User: The target is the putative glyoxalase superfamily protein PhnB from Nocardia, and the starting binder is an antibody Fv, numbered sequentially along each chain.
Target sequence: MAIDRIAPKLVVSDAAAAIEYYTTVFDATVLERHNDSGRVVFAELALPDGPTFQLKDSDEYDRDPHQLGSPGLLLTLTTDTPDTLAARMTTAGGHTVFPVADQPYGARQGRIRDPFGHEWIVGTAIPAESD
Starting binder, heavy and light chains: VH: EVQLVQSGPELKKPGASVKVSCKASGYDFISLVINWVRQAPGQGLEWMGWIIVVDSEPTYADDFKGRFVFSLDTSVSTAYLQISSLKAEDTAVYYCERFNTPDNWGQGTLVTVSS VL: DIQVTQSPSSLSASVGDRVTITCITSTDGLSFMNWYQQKPGKVPKLLISGNPWPEPGVPSRFSGSGSGTDFTLTISSLQPEDVATYYCLQIRINSATFGQGTKVEIK

Structure prediction before any mutation:
């Protein structure tokens, strides 16, 4: 049995606004978008290099980070330019949780909360330890 | 400790120039976005714009395009606001702020423009 | 031209009252709202970032709500230390605009 893919699905309070934020800030493209009764029930976005993630509006079953009081899950964006990406996130309405800085394990990383409450670790690749 | 320390008050005549400094400490300066905010005496806050330190990319509010210039000296972790051709209406306190980071404001710099 | 209309311009309330401050924007695009507090003689302080997200250490009586063009800051039970002028800041891609402020006083 093969598992072909794993994809995160973000629950947000306003998925139409979230799509605009992620397409602007991450340079993401919309692969699919399905609406029902004025809500986004499913969307899939692709980052420039091909990774995908999904999102939807909150509903009676699925809660967003504000309703939960927590992001629930941390997501990592690996980039050669973490300071630039963090600045794009914050100047578009995000907030710094931990500023981008050099870490003792050899990566430059920070943590940014987007306006919908999801938290992103933004940083360079963690160097391979050995060999 | 995290601090933004601004230069002292300035008294200028119309037509002169002024350069306000904002020195940052306690964070990696390159990671910052520095916001500039004006407050005229007895008035509300005005957003002047910001500068993204990593690429030295300024953004100006429409009313502040022209005579107002944001700049940086990363070797001393300092942001600058330069105002040219000063007018009486430029009399205000000018604040720098680390934008949308755990909040920190400079103490403000009063610029007074009078004949 | 983008405008942010903050209301009321001032209010006076008793300790324990619920206080509501509103910002209405003229934009039809993506935007978010910050809320700031400026106590008399002090520098401003960020309370709510990107509405509704409170800054660390902000008392739970402060909350932000709303979306789109209508945003509200609520103080659920006014305290003496809350005497200040409150400002909203609309954040858009590559621009921002302050409301004119709301001065809050105790009766």
């Amino acid at each position: 049995m093969a598992i072909d893919r794993i994809a995160p699905k973000l629950v947000v309070s306003d998925a139409a606004a979230a799509i605009e934020y992620y397409t602007t800030v991450f340079d993401a493209t919309v692969l699919e978008r399905h609406n029902d009764s004025g809500r986004v029930v499913f969307a899939e976005l692709a980052l420039p290099d091909g990774p995908t993630f999904q999102l939807k509006d909150s509903d009676e079953y699925d809660r967003d980070p504000h309703q939960l009081g927590s992001p629930g899950l941390l997501l990592t964006l690996t980039t050669d330019t973490p300071d630039t990406l963090a600045a794009r996130m914050t100047t578009a309405g995000g907030h710094t949780v931990f500023p981008v800085a050099d870490q003792p394990y050899g990566a430059r990383q920070g943590r940014i909360r987007d306006p919908f409450g999801h938290e992103w670790i933004v940083g360079t690749a963690i160097p391979a330890e050995s060999d | 400790e995290v601090q933004l320390v601004q230069s002292g008050p300035e008294l200028k005549k119309p037509g002169a120039s002024v350069k306000v400094s904002c020195k940052a400490s306690g964070y990696d300066f390159i990671s910052l976005v520095i916001n500039w905010v004006r407050q005229a005496p007895g008035q509300g806050l005005e957003w002047m714009g910001w500068i993204i330190v990593v690429d030295s990319e300024p953004t100006y509010a429409d009313d502040f395009k022209g005579r107002f210039v944001f700049s940086l000296d990363t070797s001393v972790s300092t942001a600058y606001l330069q105002i040219s051709s000063l007018k009486a209406e430029d009399t205000a306190v000018y604040y720098c702020e680390r934008f949308n980071t755990p909040d920190n404001w400079g103490q403000g710099t009063l610029v007074t423009v009078s004949s | 031209d983008i405008q942010v209309t903050q209301s009321p311009s001032s209010l006076s309330a008793s300790v324990g009252d619920r206080v509501t401050i509103t910002c209405i924007t003229s934009t039809d695009g993506l935007s978010f709202m910050n809320w700031y507090q400026q106590k008399p003689g002090k520098v401003p302080k960020l309370l709510i970032s990107g509405n509704p997200w409170p800054e660390p250490g902000v008392p739970s009586r402060f909350s932000g709500s709303g979306s789109g063009t209508d945003f509200t800051l609520t103080i659920s039970s006014l305290q003496p230390e809350d005497v200040a002028t409150y400002y909203c800041l609309q954040i858009r891609i590559n621009s921002a605009t302050f409301g004119q402020g709301t001065k809050v006083e105790i009766k």
Every structure and every binding outcome we discuss is computed; none of it is an experimental finding. Before I put H:T101G/L:N94G on the order sheet, tell me: does it hurt binding to the target? H:T101, in CDR-H3, packs on the target's T96, while L:N94, in CDR-L3, has no steady target contact.

Advisor: No, it is predicted to help, so this mutant becomes the current lead. H:G101 now only grazes the target's H95 and T96, and L:G94 only brushes T91. Nearby, the H:N100 side chain gains an H-bond to the backbone of T90, though its own backbone loses one to H95. L:S49 gains an H-bond to R113. Perhaps the smaller glycine lets CDR-H3 settle better, but the two mutations came together and can't be credited separately.

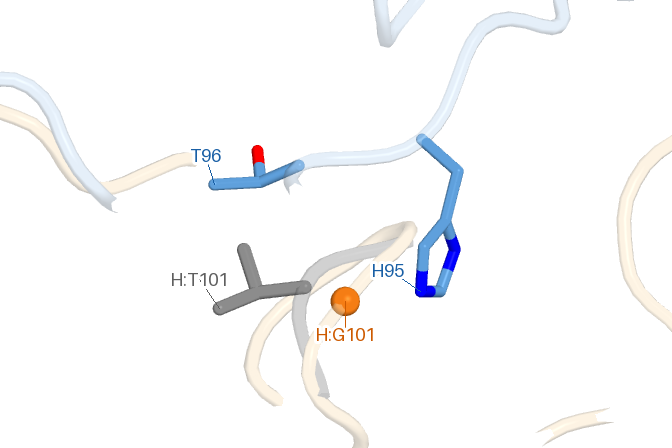
H:T101G beside the target's H95 and T96, with the old side chain in gray, the new residue in orange and the target in blue. In every panel, a dashed line is a polar contact in that particular model; the description keeps to bonds found in a majority of the models.

User: What does H:G101H/L:F32M do to the strength of the complex? H:G101 is the glycine just introduced, lightly touching H95 and T96. L:F32, in CDR-L1, packs on the target's Y21, P115 and F116.

Advisor: It weakens it, by a wide margin in the prediction, so the current lead stays. H:H101 does pack on T96. L:M32, however, reaches only G93 and P115, giving up Y21 and F116, and L:W53 next door loses its contact with F116 and its H-bond to the backbone of P115. A likely factor is the loss of an aromatic ring facing the target's own aromatics, though the histidine may share the blame.

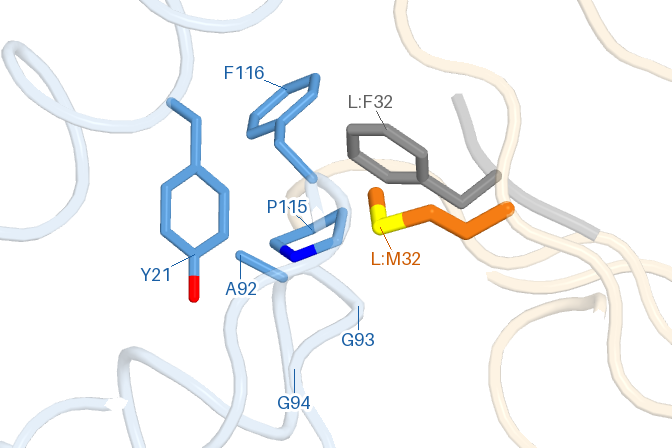
L:F32M near the target's Y21, A92, G93, G94, P115 and F116.

User: How does the H:I30N/L:I93T variant stack up against the current lead on binding? H:I30, in CDR-H1, barely reaches the target's D83 and R108. L:I93, in CDR-L3, packs on T24 and A92.

Advisor: Roughly level, by prediction, so it isn't carried forward. H:N30 makes the same faint contacts as the isoleucine did. L:T93 now only skims T24, T91 and A92. Threonine is smaller and more polar than isoleucine, which probably explains the looser packing; the model seems to tolerate that loss, at least in this pairing.

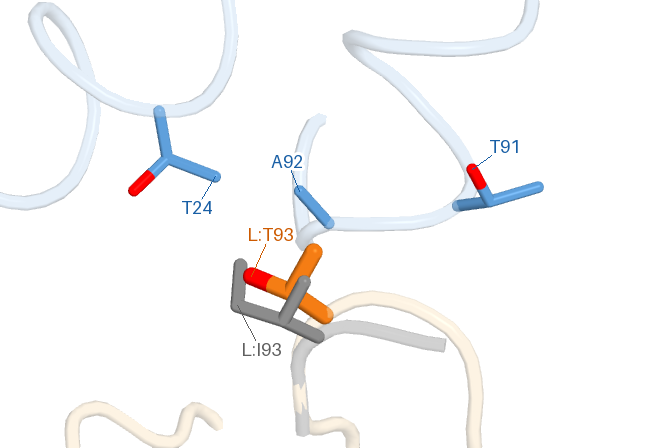
L:I93T near the target's T24, T91 and A92.

User: Imagine a version of this binder that differs from the current lead only by H:V54R/L:S49N. How would its affinity for the target compare? H:V54, in CDR-H2, packs on the target's D83. L:S49, a framework residue beside CDR-L2, packs on H95 and H-bonds to H95 and R113.

Advisor: Lower predicted affinity than the lead, which stays in place. H:R54 still packs on D83, with no salt bridge seen, and H:D55 gains an H-bond to T84. L:N49 keeps H95 but drops R113. Around it, L:W53 loses F116 and its H-bond to P115's backbone, and L:E55 loses its H-bond to H95. Those light-chain losses fit the weaker prediction, perhaps because asparagine is bulkier than serine, but the pair can't be separated.

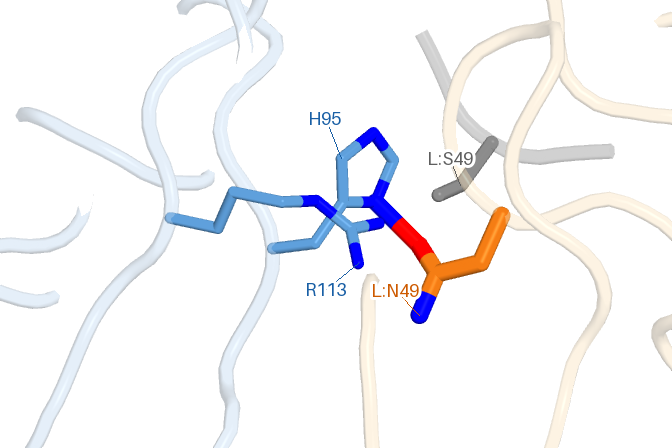
L:S49N near the target's H95 and R113.

User: How does H:S31I/H:P102L change affinity for the target? H:S31, in CDR-H1, packs on V100. H:P102, in CDR-H3, packs on T96.

Advisor: It probably lowers it, and by a lot; the lead is unchanged. H:I31 packs on both P99 and V100, so that position actually touches more of the target. H:L102 swaps T96 for P99, and L:S49 loses its H-bond to R113. These contacts don't account for so large a predicted drop, nor do they show which mutation is responsible.

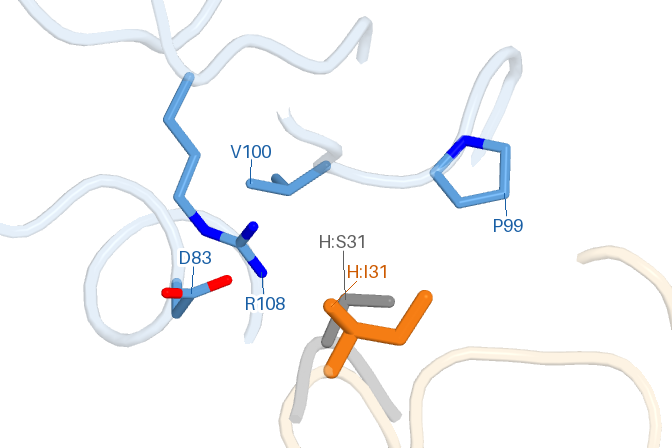
H:S31I near the target's D83, P99, V100 and R108.

User: Before I put H:S31D/H:P102V on the order sheet, does it hurt binding? The old residues are the same two: H:S31 against V100 and H:P102 against T96.

Advisor: Yes, predicted binding suffers badly, and the lead holds. H:D31 still packs on V100 but sits close to the target's D83, and two negative charges there should repel, a plausible part of the penalty. H:V102 barely meets T96. H:I52 also loses A87, and L:S49 loses its H-bond to R113. How much belongs to each mutation remains open.

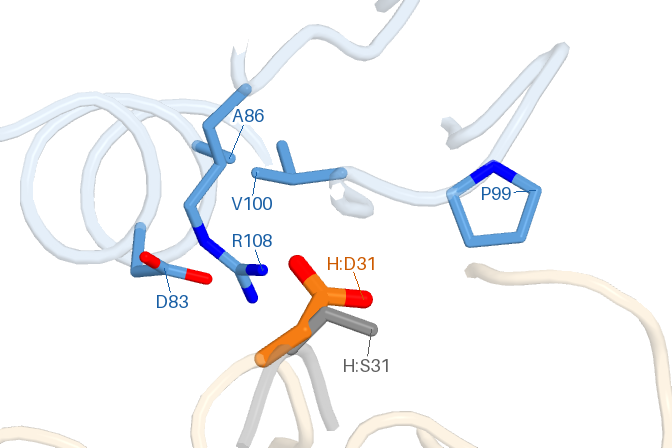
H:S31D near the target's D83, A86, P99, V100 and R108.

User: What does H:F99I/H:P102W do to the strength of the complex? Both are in CDR-H3. H:F99 only lightly touches T90 and T91, and H:P102 packs on T96.

Advisor: It weakens it, according to the model, so the lead stays. H:I99 packs on T91, and the side chain of H:W102 H-bonds to the backbone of V97 while packing on P99. H:N100 even gains a backbone H-bond to T96. On contacts alone this looks like an improvement, so they don't explain the result; one possibility is that the bulky tryptophan fits less comfortably than the compact proline.

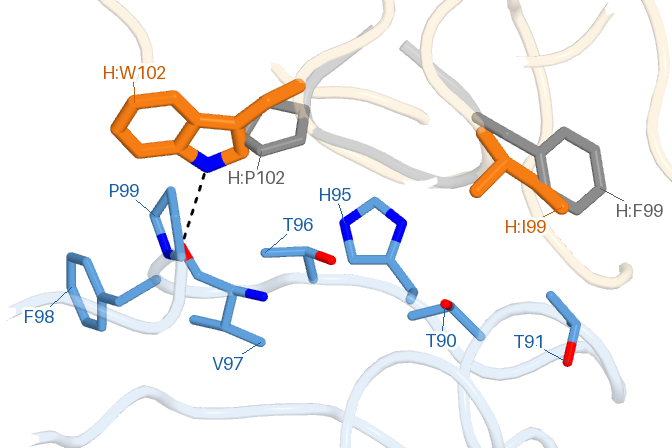
H:F99I/H:P102W near the target's T90, T91, H95, T96, V97, F98 and P99.

User: How does the H:I52V/L:F32L variant stack up against the current lead on binding? H:I52, in CDR-H2, packs on A87, and L:F32 packs on Y21, P115 and F116.

Advisor: Far behind it in the prediction, and the lead is kept. H:V52 still packs on A87. L:L32 touches G93 and P115 but loses Y21 and F116, the same shift seen with methionine. L:L30 picks up P115 and F116 while losing E20; H:N100 trades its side-chain H-bond to T90's backbone for a backbone one to H95, and L:S49 loses R113. Losing the aromatic ring is again the likeliest contributor, though not an isolated one.

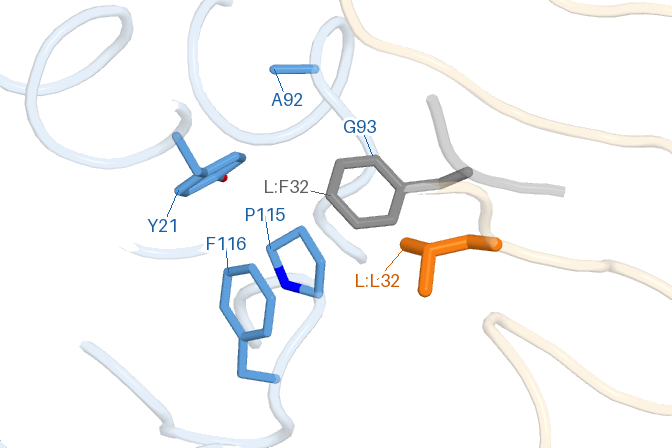
L:F32L near the target's Y21, A92, G93, P115 and F116.

User: Imagine a version that differs from the current lead only by H:I30R/L:P52V. How would its affinity compare? H:I30 barely reaches D83 and R108, and L:P52, in CDR-L2, packs on H66.

Advisor: Higher predicted affinity, so this mutant becomes the new current lead, keeping H:T101G/L:N94G as well. H:R30 forms a salt bridge with the target's D102, although it also sits near the like-charged R108. L:V52 still packs on H66. L:S49 loses its packing on H95 and its H-bond to R113 but keeps the one to H95. The new salt bridge is the likeliest source of the gain, though L:P52V may contribute.

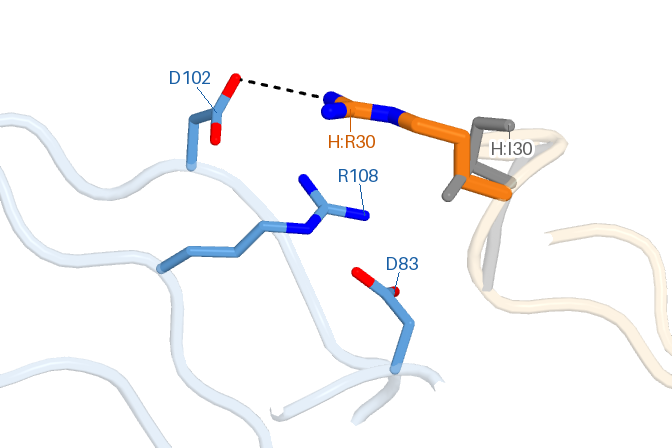
H:I30R near the target's D83, D102 and R108.

User: How does H:V54A/L:I91V change affinity for the target? H:V54 packs on D83, while L:I91, in CDR-L3, only grazes T91, A92 and G93.

Advisor: It probably leaves it unchanged, so the lead stays. H:A54 still packs on D83, and L:V91 makes the same light contacts as before. Both mutations trim a greasy side chain without changing its character, which fits a level prediction.

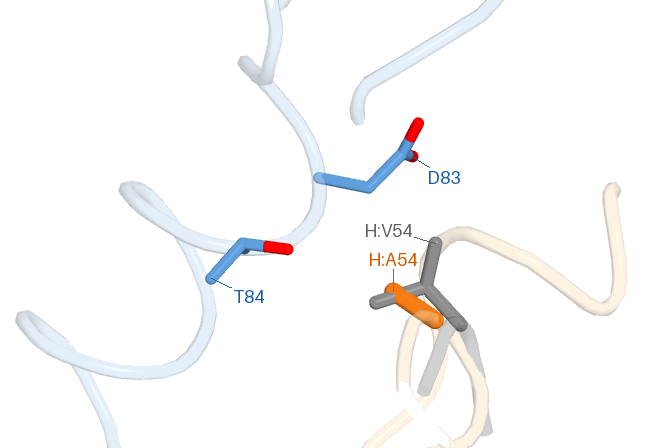
H:V54A near the target's D83 and T84.

User: Before I order H:V54A/H:E57K, does it hurt binding? H:V54 packs on D83, and H:E57, also in CDR-H2, has no steady target contact.

Advisor: No, it's predicted to be essentially neutral, and the lead is unchanged. H:A54 again keeps D83, and H:K57 finds no steady partner, so reversing its charge has little to act on. Elsewhere L:F32 gains G93 and L:S49 loses its H-bond to H95, with no clear net effect.

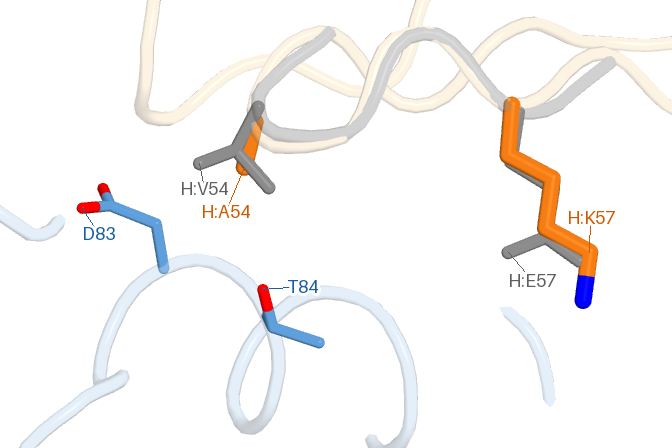
H:V54A/H:E57K near the target's D83 and T84.

User: What does H:D28M/H:S31Y do to the strength of the complex? Both are in CDR-H1. H:D28 makes a salt bridge with R108, despite the like-charged D102 nearby, and H:S31 packs on V100.

Advisor: It weakens it, in the model's view, and the lead stays. H:M28 only brushes D102, and H:Y31 still packs on V100. H:R30 switches its salt bridge from D102 to D83, while H:N100 loses its side-chain H-bonds to the backbones of T90 and G94 and gains a backbone one to T96. Methionine has no charge to offer R108, a likely part of the loss, but the tyrosine could matter too.

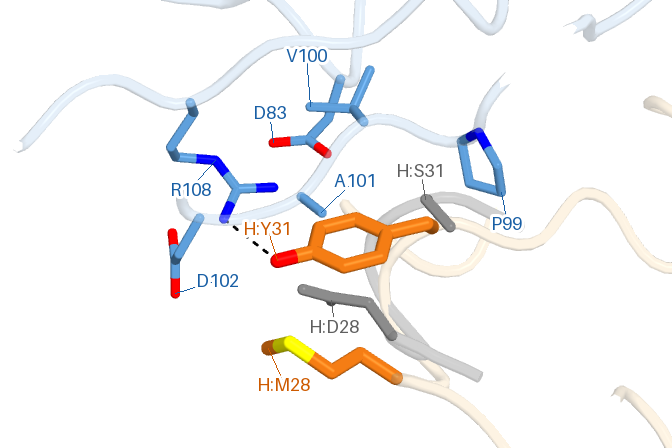
H:D28M/H:S31Y near the target's D83, P99, V100, A101, D102 and R108.

User: How does the H:V54L/L:S49L variant stack up against the current lead? H:V54 packs on D83, and L:S49 H-bonds to H95.

Advisor: Behind it, by prediction, so the lead is kept. H:L54 packs on D83 and T84. L:L49 packs on H95 but can't H-bond through its greasy side chain. That lost polar contact may contribute, though the paired mutations leave the cause unsettled.

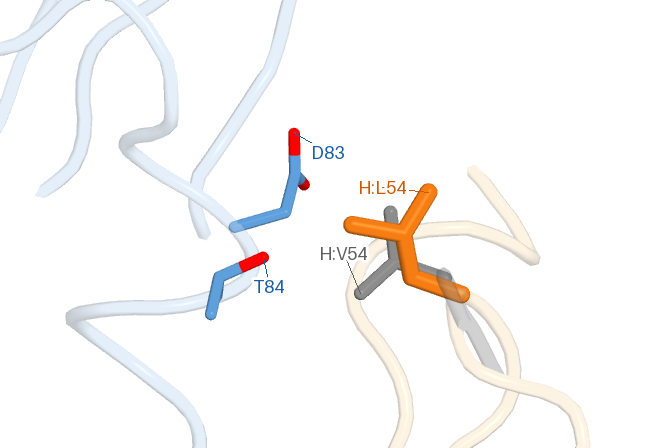
H:V54L near the target's D83 and T84.

User: Imagine a version that differs from the current lead only by H:D28E/H:I52Y. How would its affinity compare? H:D28 has its salt bridge with R108, and H:I52 packs on A87.

Advisor: Comparable predicted affinity, so it isn't carried forward. H:E28 keeps the R108 salt bridge and packs on A101. H:Y52 packs on A87 and T91 and H-bonds to T91. H:R30 moves its salt bridge from D102 to D83, H:S31 adds D83, and L:S49 loses its H-bond to H95. Keeping the negative charge at position 28 fits the level result.

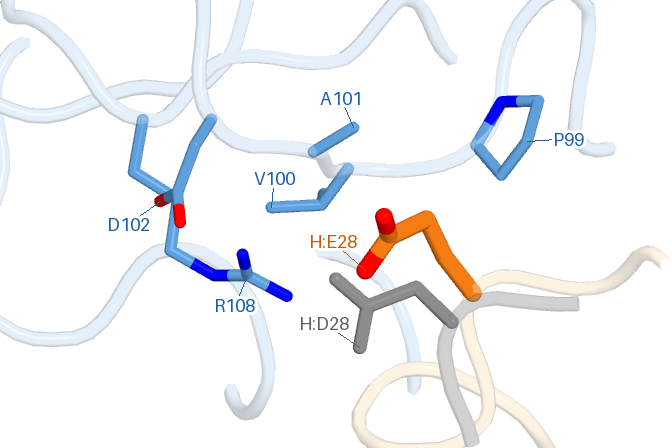
H:D28E near the target's P99, V100, A101, D102 and R108.

User: Which design ends up as the overall best?

Advisor: The mutant that added H:I30R/L:P52V to H:T101G/L:N94G. It is predicted to bind far better than the starting design.
Final binder, heavy and light chains: VH: EVQLVQSGPELKKPGASVKVSCKASGYDFRSLVINWVRQAPGQGLEWMGWIIVVDSEPTYADDFKGRFVFSLDTSVSTAYLQISSLKAEDTAVYYCERFNGPDNWGQGTLVTVSS VL: DIQVTQSPSSLSASVGDRVTITCITSTDGLSFMNWYQQKPGKVPKLLISGNVWPEPGVPSRFSGSGSGTDFTLTISSLQPEDVATYYCLQIRIGSATFGQGTKVEIK

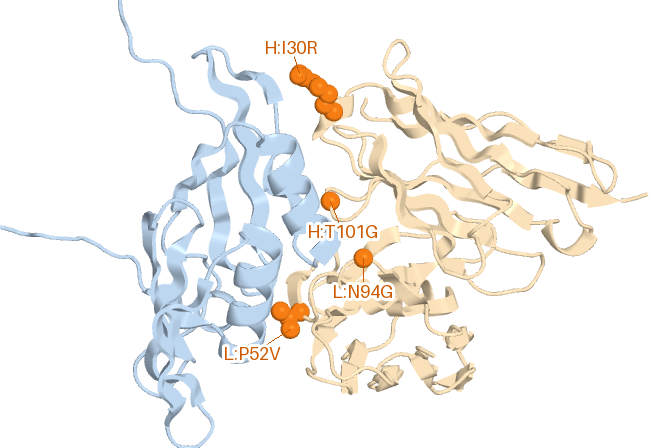
The whole final complex, with the target in pale blue, the binder in pale orange and the side chains that differ from the start as orange spheres.

User: So what does this target want from a binder?

Advisor: The predictions favor charge matching at CDR-H1. An acid at H:28 pairs with the target's R108, and an arginine at H:30 can pair with D102 or D83. At H:31, keep the small serine against V100: isoleucine, aspartate and tyrosine all came in mutants predicted to be weaker, though never alone, and an acid there also crowds D83.

In CDR-H3, H:N100 H-bonds along the T90, G94 and T96 stretch, next to a glycine at H:101. Proline at H:102 looks worth keeping, since leucine, valine and tryptophan all appeared in weaker mutants, each with a partner mutation. CDR-H2 is more forgiving: alanine serves at H:54, and tyrosine at H:52 seems tolerable against A87 and T91.

On the light chain, keep the aromatic ring at L:32 near P115 and F116; both greasy, non-aromatic replacements came with large predicted losses. L:W53 fills the surface from P65 and H66 to R113 and G117, L:L30 covers A17, E20 and Y21, and valine works at L:52 against H66. A small polar serine at L:49 beside H95 is the safer choice, though its H-bond vanished in two mutants that stayed level. Avoid greasy residues where R108 needs a charge, and bulk where serine or proline already fits.